Scientist: How does a small helical protein grip a site where greasy strand residues lie among acidic ones, beside a loop carrying both methionine and glutamate? The target is the glycine cleavage system transcriptional antiactivator GcvR from Nitriliruptoria, possibly just one domain of it.

Target sequence: MGYGARMESFVLSMIGADRAGLVEALAEVVADHGGSWERSQVTEMAGVFAGVVLVRLPAERSEDFRGALEPLHDRGLLDVTVRPATVEDPPRSALTVRVEVVGADRPGIVHDVSRRLASLGVGIVDLRTWTEPAAMAETPLFKVAAVVRLPEGTDGHDVTAALEDLSGDLMVDVVVD

Starting 69-residue binder: MELTREERRRMAAWAHNADLVMEGRGSEIPPETRREIVEFYRRALAEGKITDRFDRRYAEKLVERLEAL

Colleague: Every structure and outcome here is computed, with no experimental measurement behind it. Initially, the binder's first helix meets the target's Met136 to Thr139 loop, while its third helix lies against the strands around target Val102 and Met171.

Scientist: Is it correct that Met11→Tyr, in the first helix, outperforms the starting design?

Colleague: No, it is predicted to do far worse. Binder Met11 rests against target Met136, whereas the tyrosine variant has no reliable docking. A rigid ring probably fits poorly where a flexible chain can adapt.

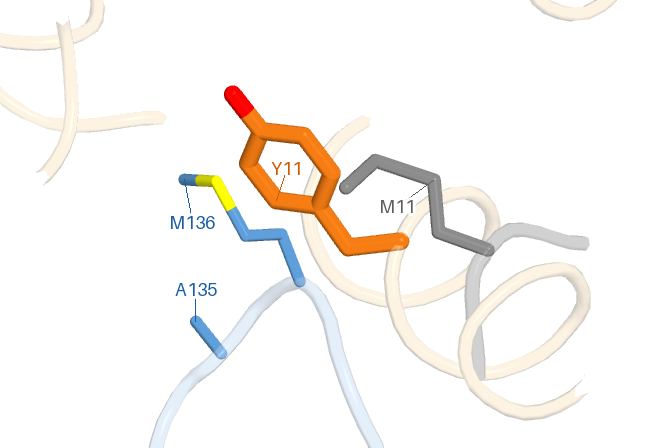
Met11→Tyr beside target Ala135 and Met136, with the old side chain gray, the new one orange and target residues blue. These views use one predicted model apiece and draw its polar contacts as dashes; the description keeps to bonds found in a majority of the models.

Scientist: Does Glu7→Asp, in the same helix, undermine what the starting design does well?

Colleague: No, it keeps pace in the predictions. Neither acid makes a lasting target contact, so shortening it seems to matter little, although binder Phe54 picks up target Glu100.

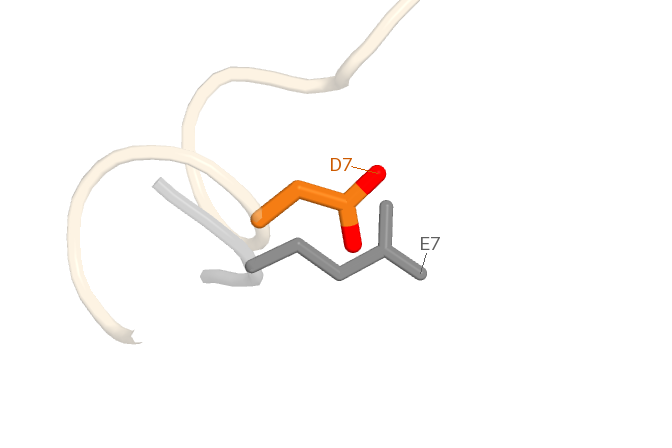
Glu7→Asp, with no target residue near enough to draw.

Scientist: Does Phe54→Glu, in the third helix, improve or worsen binding?

Colleague: It greatly worsens predicted binding. The ring covers target Val102, Met171 and Asp173, and with glutamate no dependable pose emerges. The likely cost is losing nonpolar cover while bringing negative charge beside an acid.

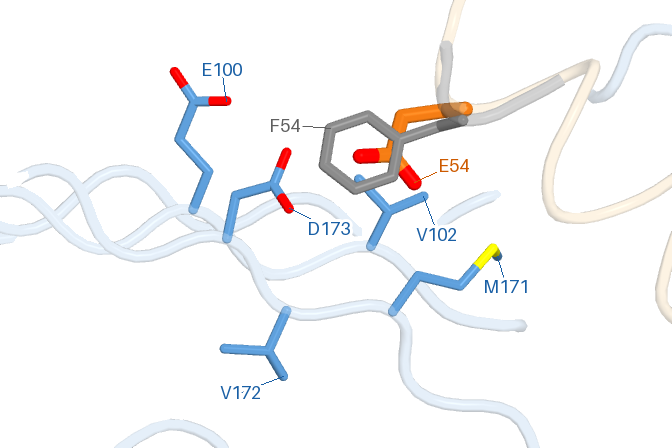
Phe54→Glu overlaid on the earlier pose, with target Glu100, Val102, Met171 and Asp173.

Scientist: Does the first-helix substitution Asp19→Phe beat the starting design?

Colleague: No, it is predicted to fall far short. Binder Asp19 hydrogen-bonds to the backbone of target Glu138 and Thr139, and to the threonine's side chain. Phenylalanine cannot make those bonds, which may explain its uncertain docking.

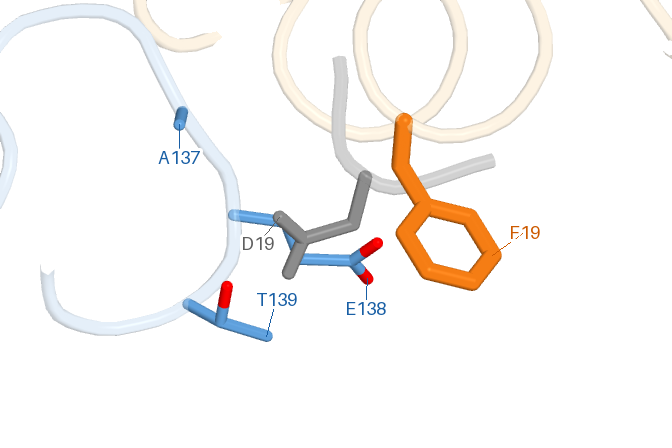
Asp19→Phe beside target Ala137, Glu138 and Thr139.

Scientist: Does Arg65→Tyr, late in the third helix, set the design back?

Colleague: No, the model puts it about level. Arginine forms a salt bridge with target Asp169, which tyrosine only grazes. That bridge appears dispensable, though small contact changes elsewhere may compensate.

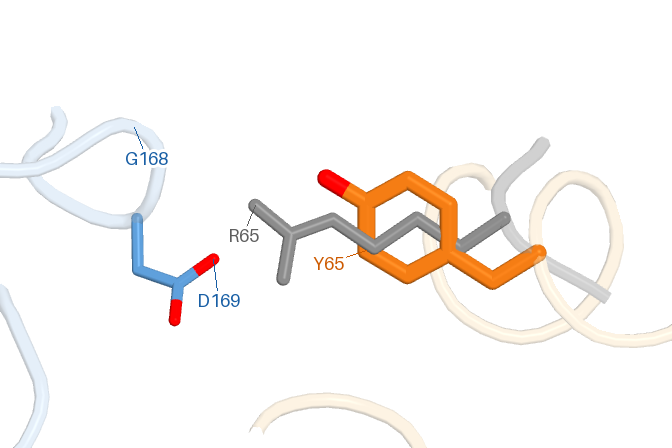
Arg65→Tyr beside target Gly168 and Asp169.

Scientist: Does Lys61→Phe, one turn earlier, help or hurt?

Colleague: It improves predicted binding and becomes the current lead. Lysine's hydrogen bond to the backbone of target Gly168 gives way to a ring lying against target Met171, a good nonpolar partner.

The interface also rearranges. Binder Phe54 leaves Met171, binder Arg53 loses its bridge to target Asp173, and binder Asp52 pairs with target Lys143. The gain may reflect this new seating as well as the ring itself.

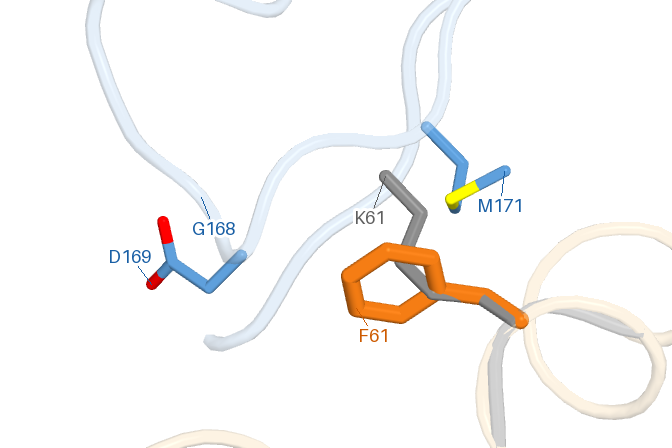
Lys61→Phe, with the old binder overlaid on the new pose, beside target Gly168, Asp169 and Met171.

Scientist: With Phe61 carried forward, does Asp19→Glu outperform the current lead?

Colleague: No, it is expected to underperform. Glutamate stays near the like charge of target Glu138 but loses aspartate's hydrogen bonds. The backbone bond between binder Ala15 and Glu138 also goes. Apparently the charge is not enough without the proper reach.

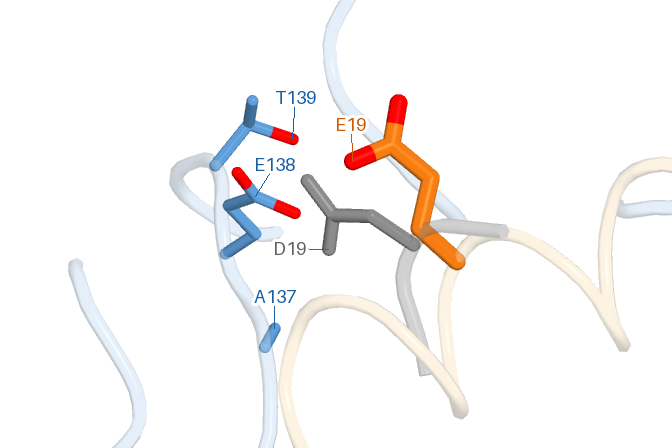
Asp19→Glu beside target Ala137, Glu138 and Thr139.

Scientist: Does Ala15→Arg, in the first helix, undermine the current lead?

Colleague: No, predicted binding holds about steady. Alanine nestles against target Ala137 and Glu138. Arginine extends along Ala135 to Glu138 and hydrogen-bonds to the backbone of Ala134 and Ala137. Immobilizing and dehydrating a long, charged chain may offset those additions, and Ala15 stays.

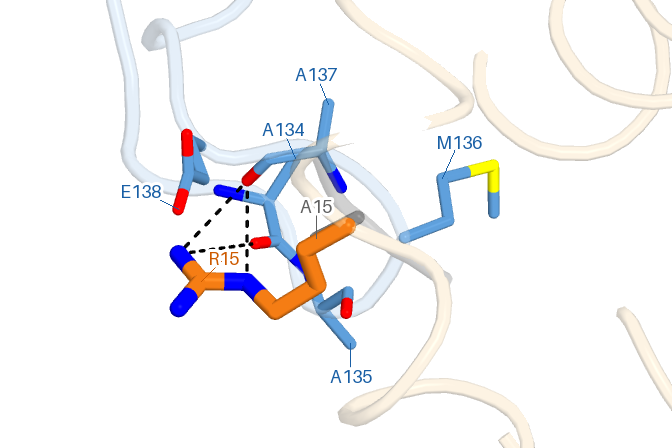
Ala15→Arg beside the target stretch from Ala134 to Glu138.

Scientist: Is binding better or worse with the neighboring His16→Arg?

Colleague: Worse, as modelled. Histidine both touches and hydrogen-bonds to target Glu138, while arginine only touches it. An opposite charge seems a poor replacement for a well-placed hydrogen bond.

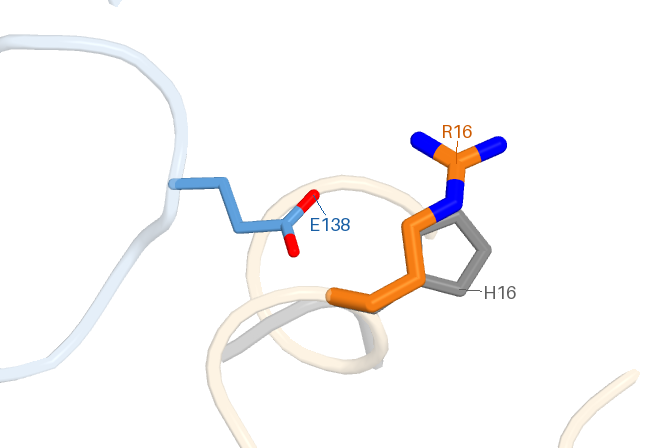
His16→Arg beside target Glu138.

Scientist: Would you say Asp19→Tyr surpasses the current lead?

Colleague: No, it is predicted to trail by a wide margin. Tyrosine only brushes target Glu138, and the loop's hydrogen bonds to binder positions 19 and 15 disappear. Its hydroxyl presumably sits too far out to stand in for aspartate.

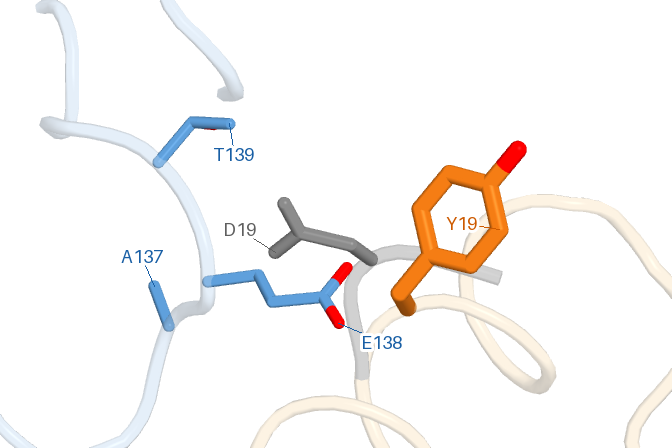
Asp19→Tyr beside target Ala137, Glu138 and Thr139.

Scientist: Does Phe54→Glu do any damage now that Phe61 is present?

Colleague: Yes, the predicted damage is again severe. In the current lead, the ring at 54 lies against target Glu100, Val101, Val102, Trp130, Lys143 and Val144. With glutamate the docking is unreliable, suggesting that a nearby lysine cannot make up for the lost packing.

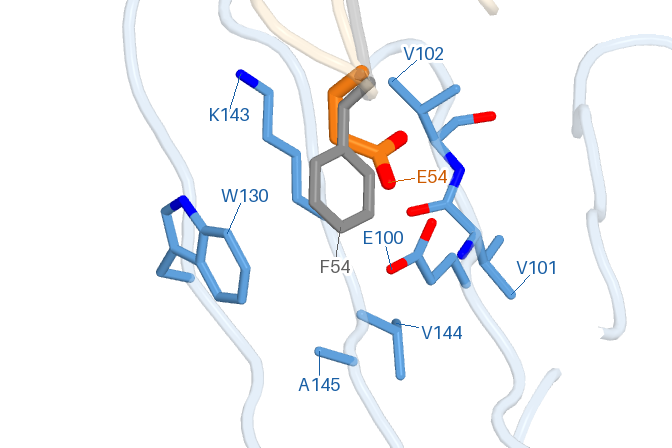
Phe54→Glu overlaid on the earlier pose, with target Glu100, Val102, Trp130 and Lys143.

Scientist: Does Arg57→Glu, in the third helix, strengthen or weaken binding?

Colleague: It sharply weakens predicted binding. Arginine lies across target Val102 and Met171 and forms a salt bridge with Asp173. The variant finds no convincing pose, plausibly because attraction becomes repulsion and the shorter chain covers less.

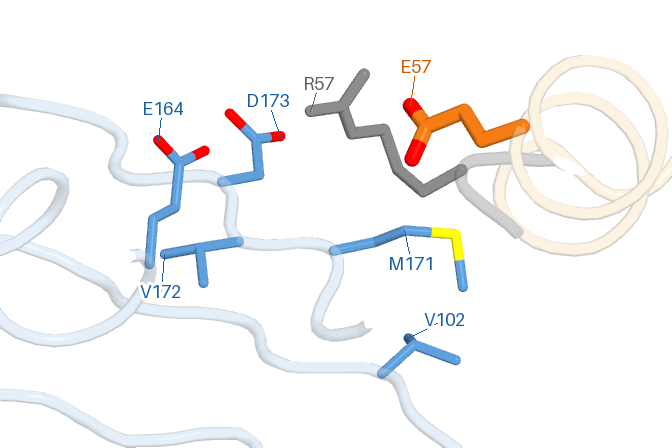
Arg57→Glu beside target Val102, Glu164, Met171 and Asp173.

Scientist: Does the first-helix substitution Ala18→Gln outdo the current lead?

Colleague: No, it is computed to be far worse. Alanine scarcely reaches target Met136, whereas glutamine presses against it and bonds to its backbone. However, binder Ala15 loses its backbone bond to target Glu138. The extra bulk may dislodge the loop, though the contacts hardly explain so large a drop.

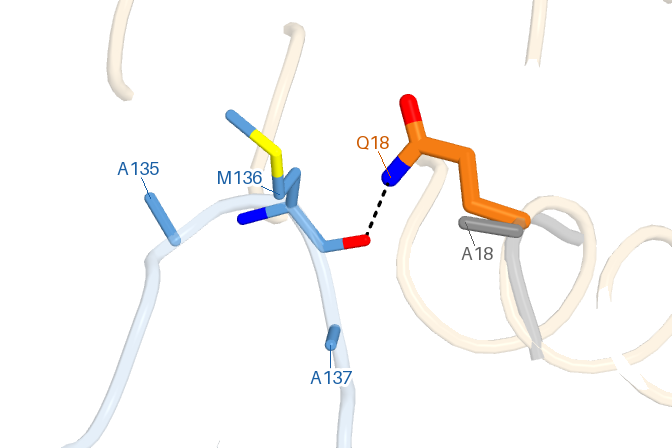
Ala18→Gln beside target Ala135, Met136 and Ala137.

Scientist: Does Asp19→Leu compromise the current lead?

Colleague: Yes, heavily, according to the prediction. Leucine merely skims target Ala104 and Glu138, and the loop bonds from binder positions 19 and 15 vanish. Leucine branches like aspartate, so all the replacements together suggest a need for both short reach and hydrogen-bond acceptors.

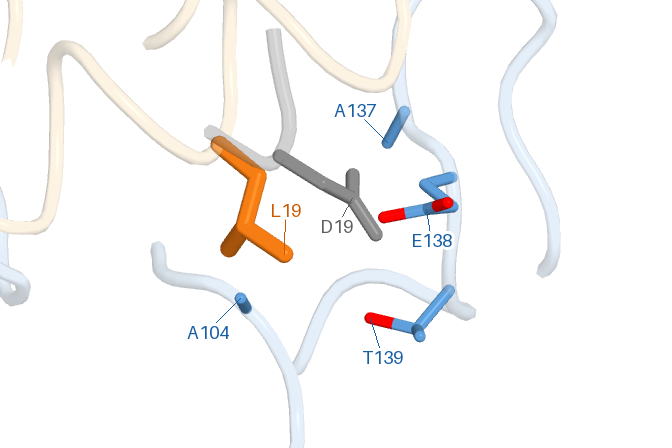
Asp19→Leu beside target Ala104, Ala137, Glu138 and Thr139.

Scientist: Does Arg53→Lys, in the third helix, improve or worsen things?

Colleague: It worsens predicted binding. Arginine lies against target Glu100 and forms a salt bridge with it, while lysine bridges both Glu100 and Asp173. Yet binder Ala15 loses its backbone bond to target Glu138, and binder His16 no longer rests against that residue. Those distant losses may outweigh the added bridge.

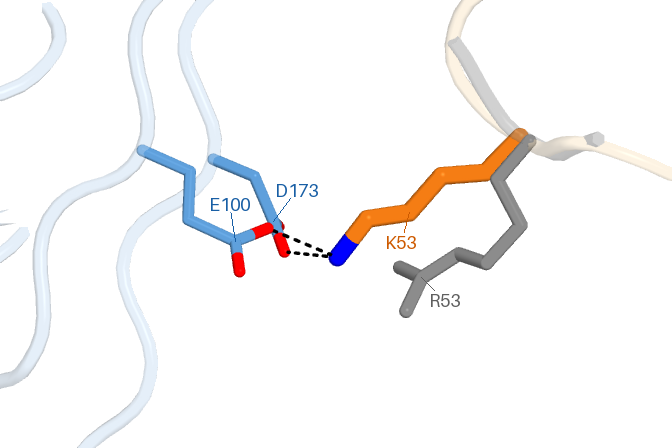
Arg53→Lys, with the old binder overlaid on the new pose, beside target Glu100 and Asp173.

Scientist: Is it correct that Met22→Asn, at the end of the first helix, outperforms the current lead?

Colleague: Correct, it is predicted to bind better and takes over as the current lead. Methionine only grazes target Asp169, and asparagine only grazes Asp169 and Ala104. Binder Tyr58 gains contact with target Gly103 and loses Ala137. A smaller polar residue may suit this edge, but the contacts do not clearly explain the gain.

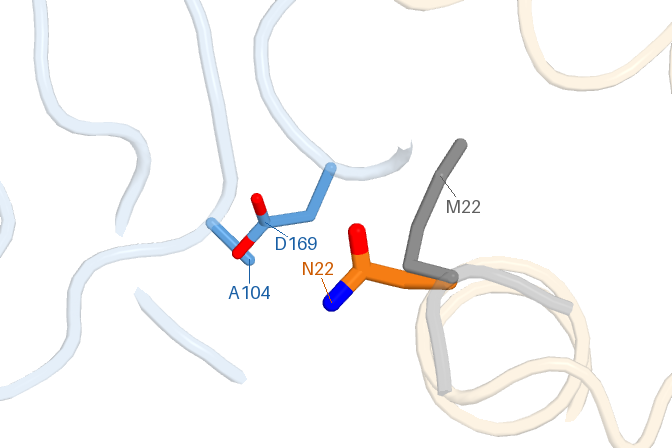
Met22→Asn beside target Ala104 and Asp169.

Scientist: Which design is best overall?

Colleague: The one carrying Lys61→Phe + Met22→Asn. It is predicted to bind far better than the start, with a confidently modelled interface.

Final binder: MELTREERRRMAAWAHNADLVNEGRGSEIPPETRREIVEFYRRALAEGKITDRFDRRYAEFLVERLEAL

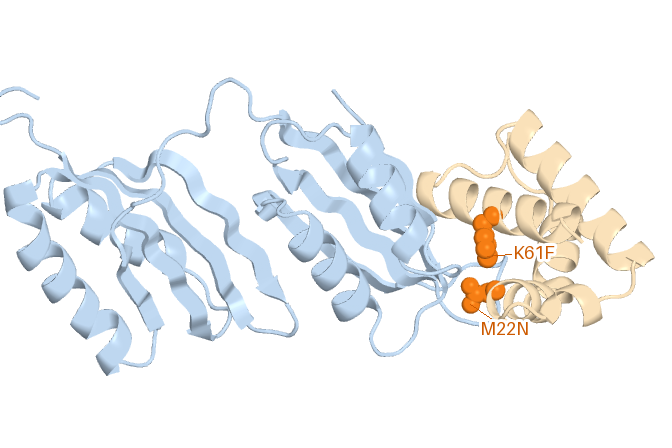
The whole final complex, with the target pale blue, the binder pale orange and side chains that differ from the start as orange spheres.

Scientist: So what does this target want from a binder?

Colleague: On the strands, the predictions favor aromatic cover, with binder Phe54 against target Val102 and Trp130, and binder Phe61 against target Met171. Binder Tyr58 spans the strands and target Met136, though no trial tests it. Alongside these rings, they favor binder Arg53 and Arg57 facing target Glu100 and Asp173.

At the loop, they favor a precise fit: flexible binder Met11 against target Met136, binder His16 bonding to Glu138, and short binder Asp19 bonding to Glu138 and Thr139. Binder position 18 does better small, and 22 does better with asparagine than methionine. Positions 7, 15 and 65 tolerate the substitutions tried.

They argue against acids at binder positions 54 and 57, tyrosine at 11, longer or nonpolar side chains at 19, and adding contacts at the expense of the hydrogen bonds that hold the target's loop.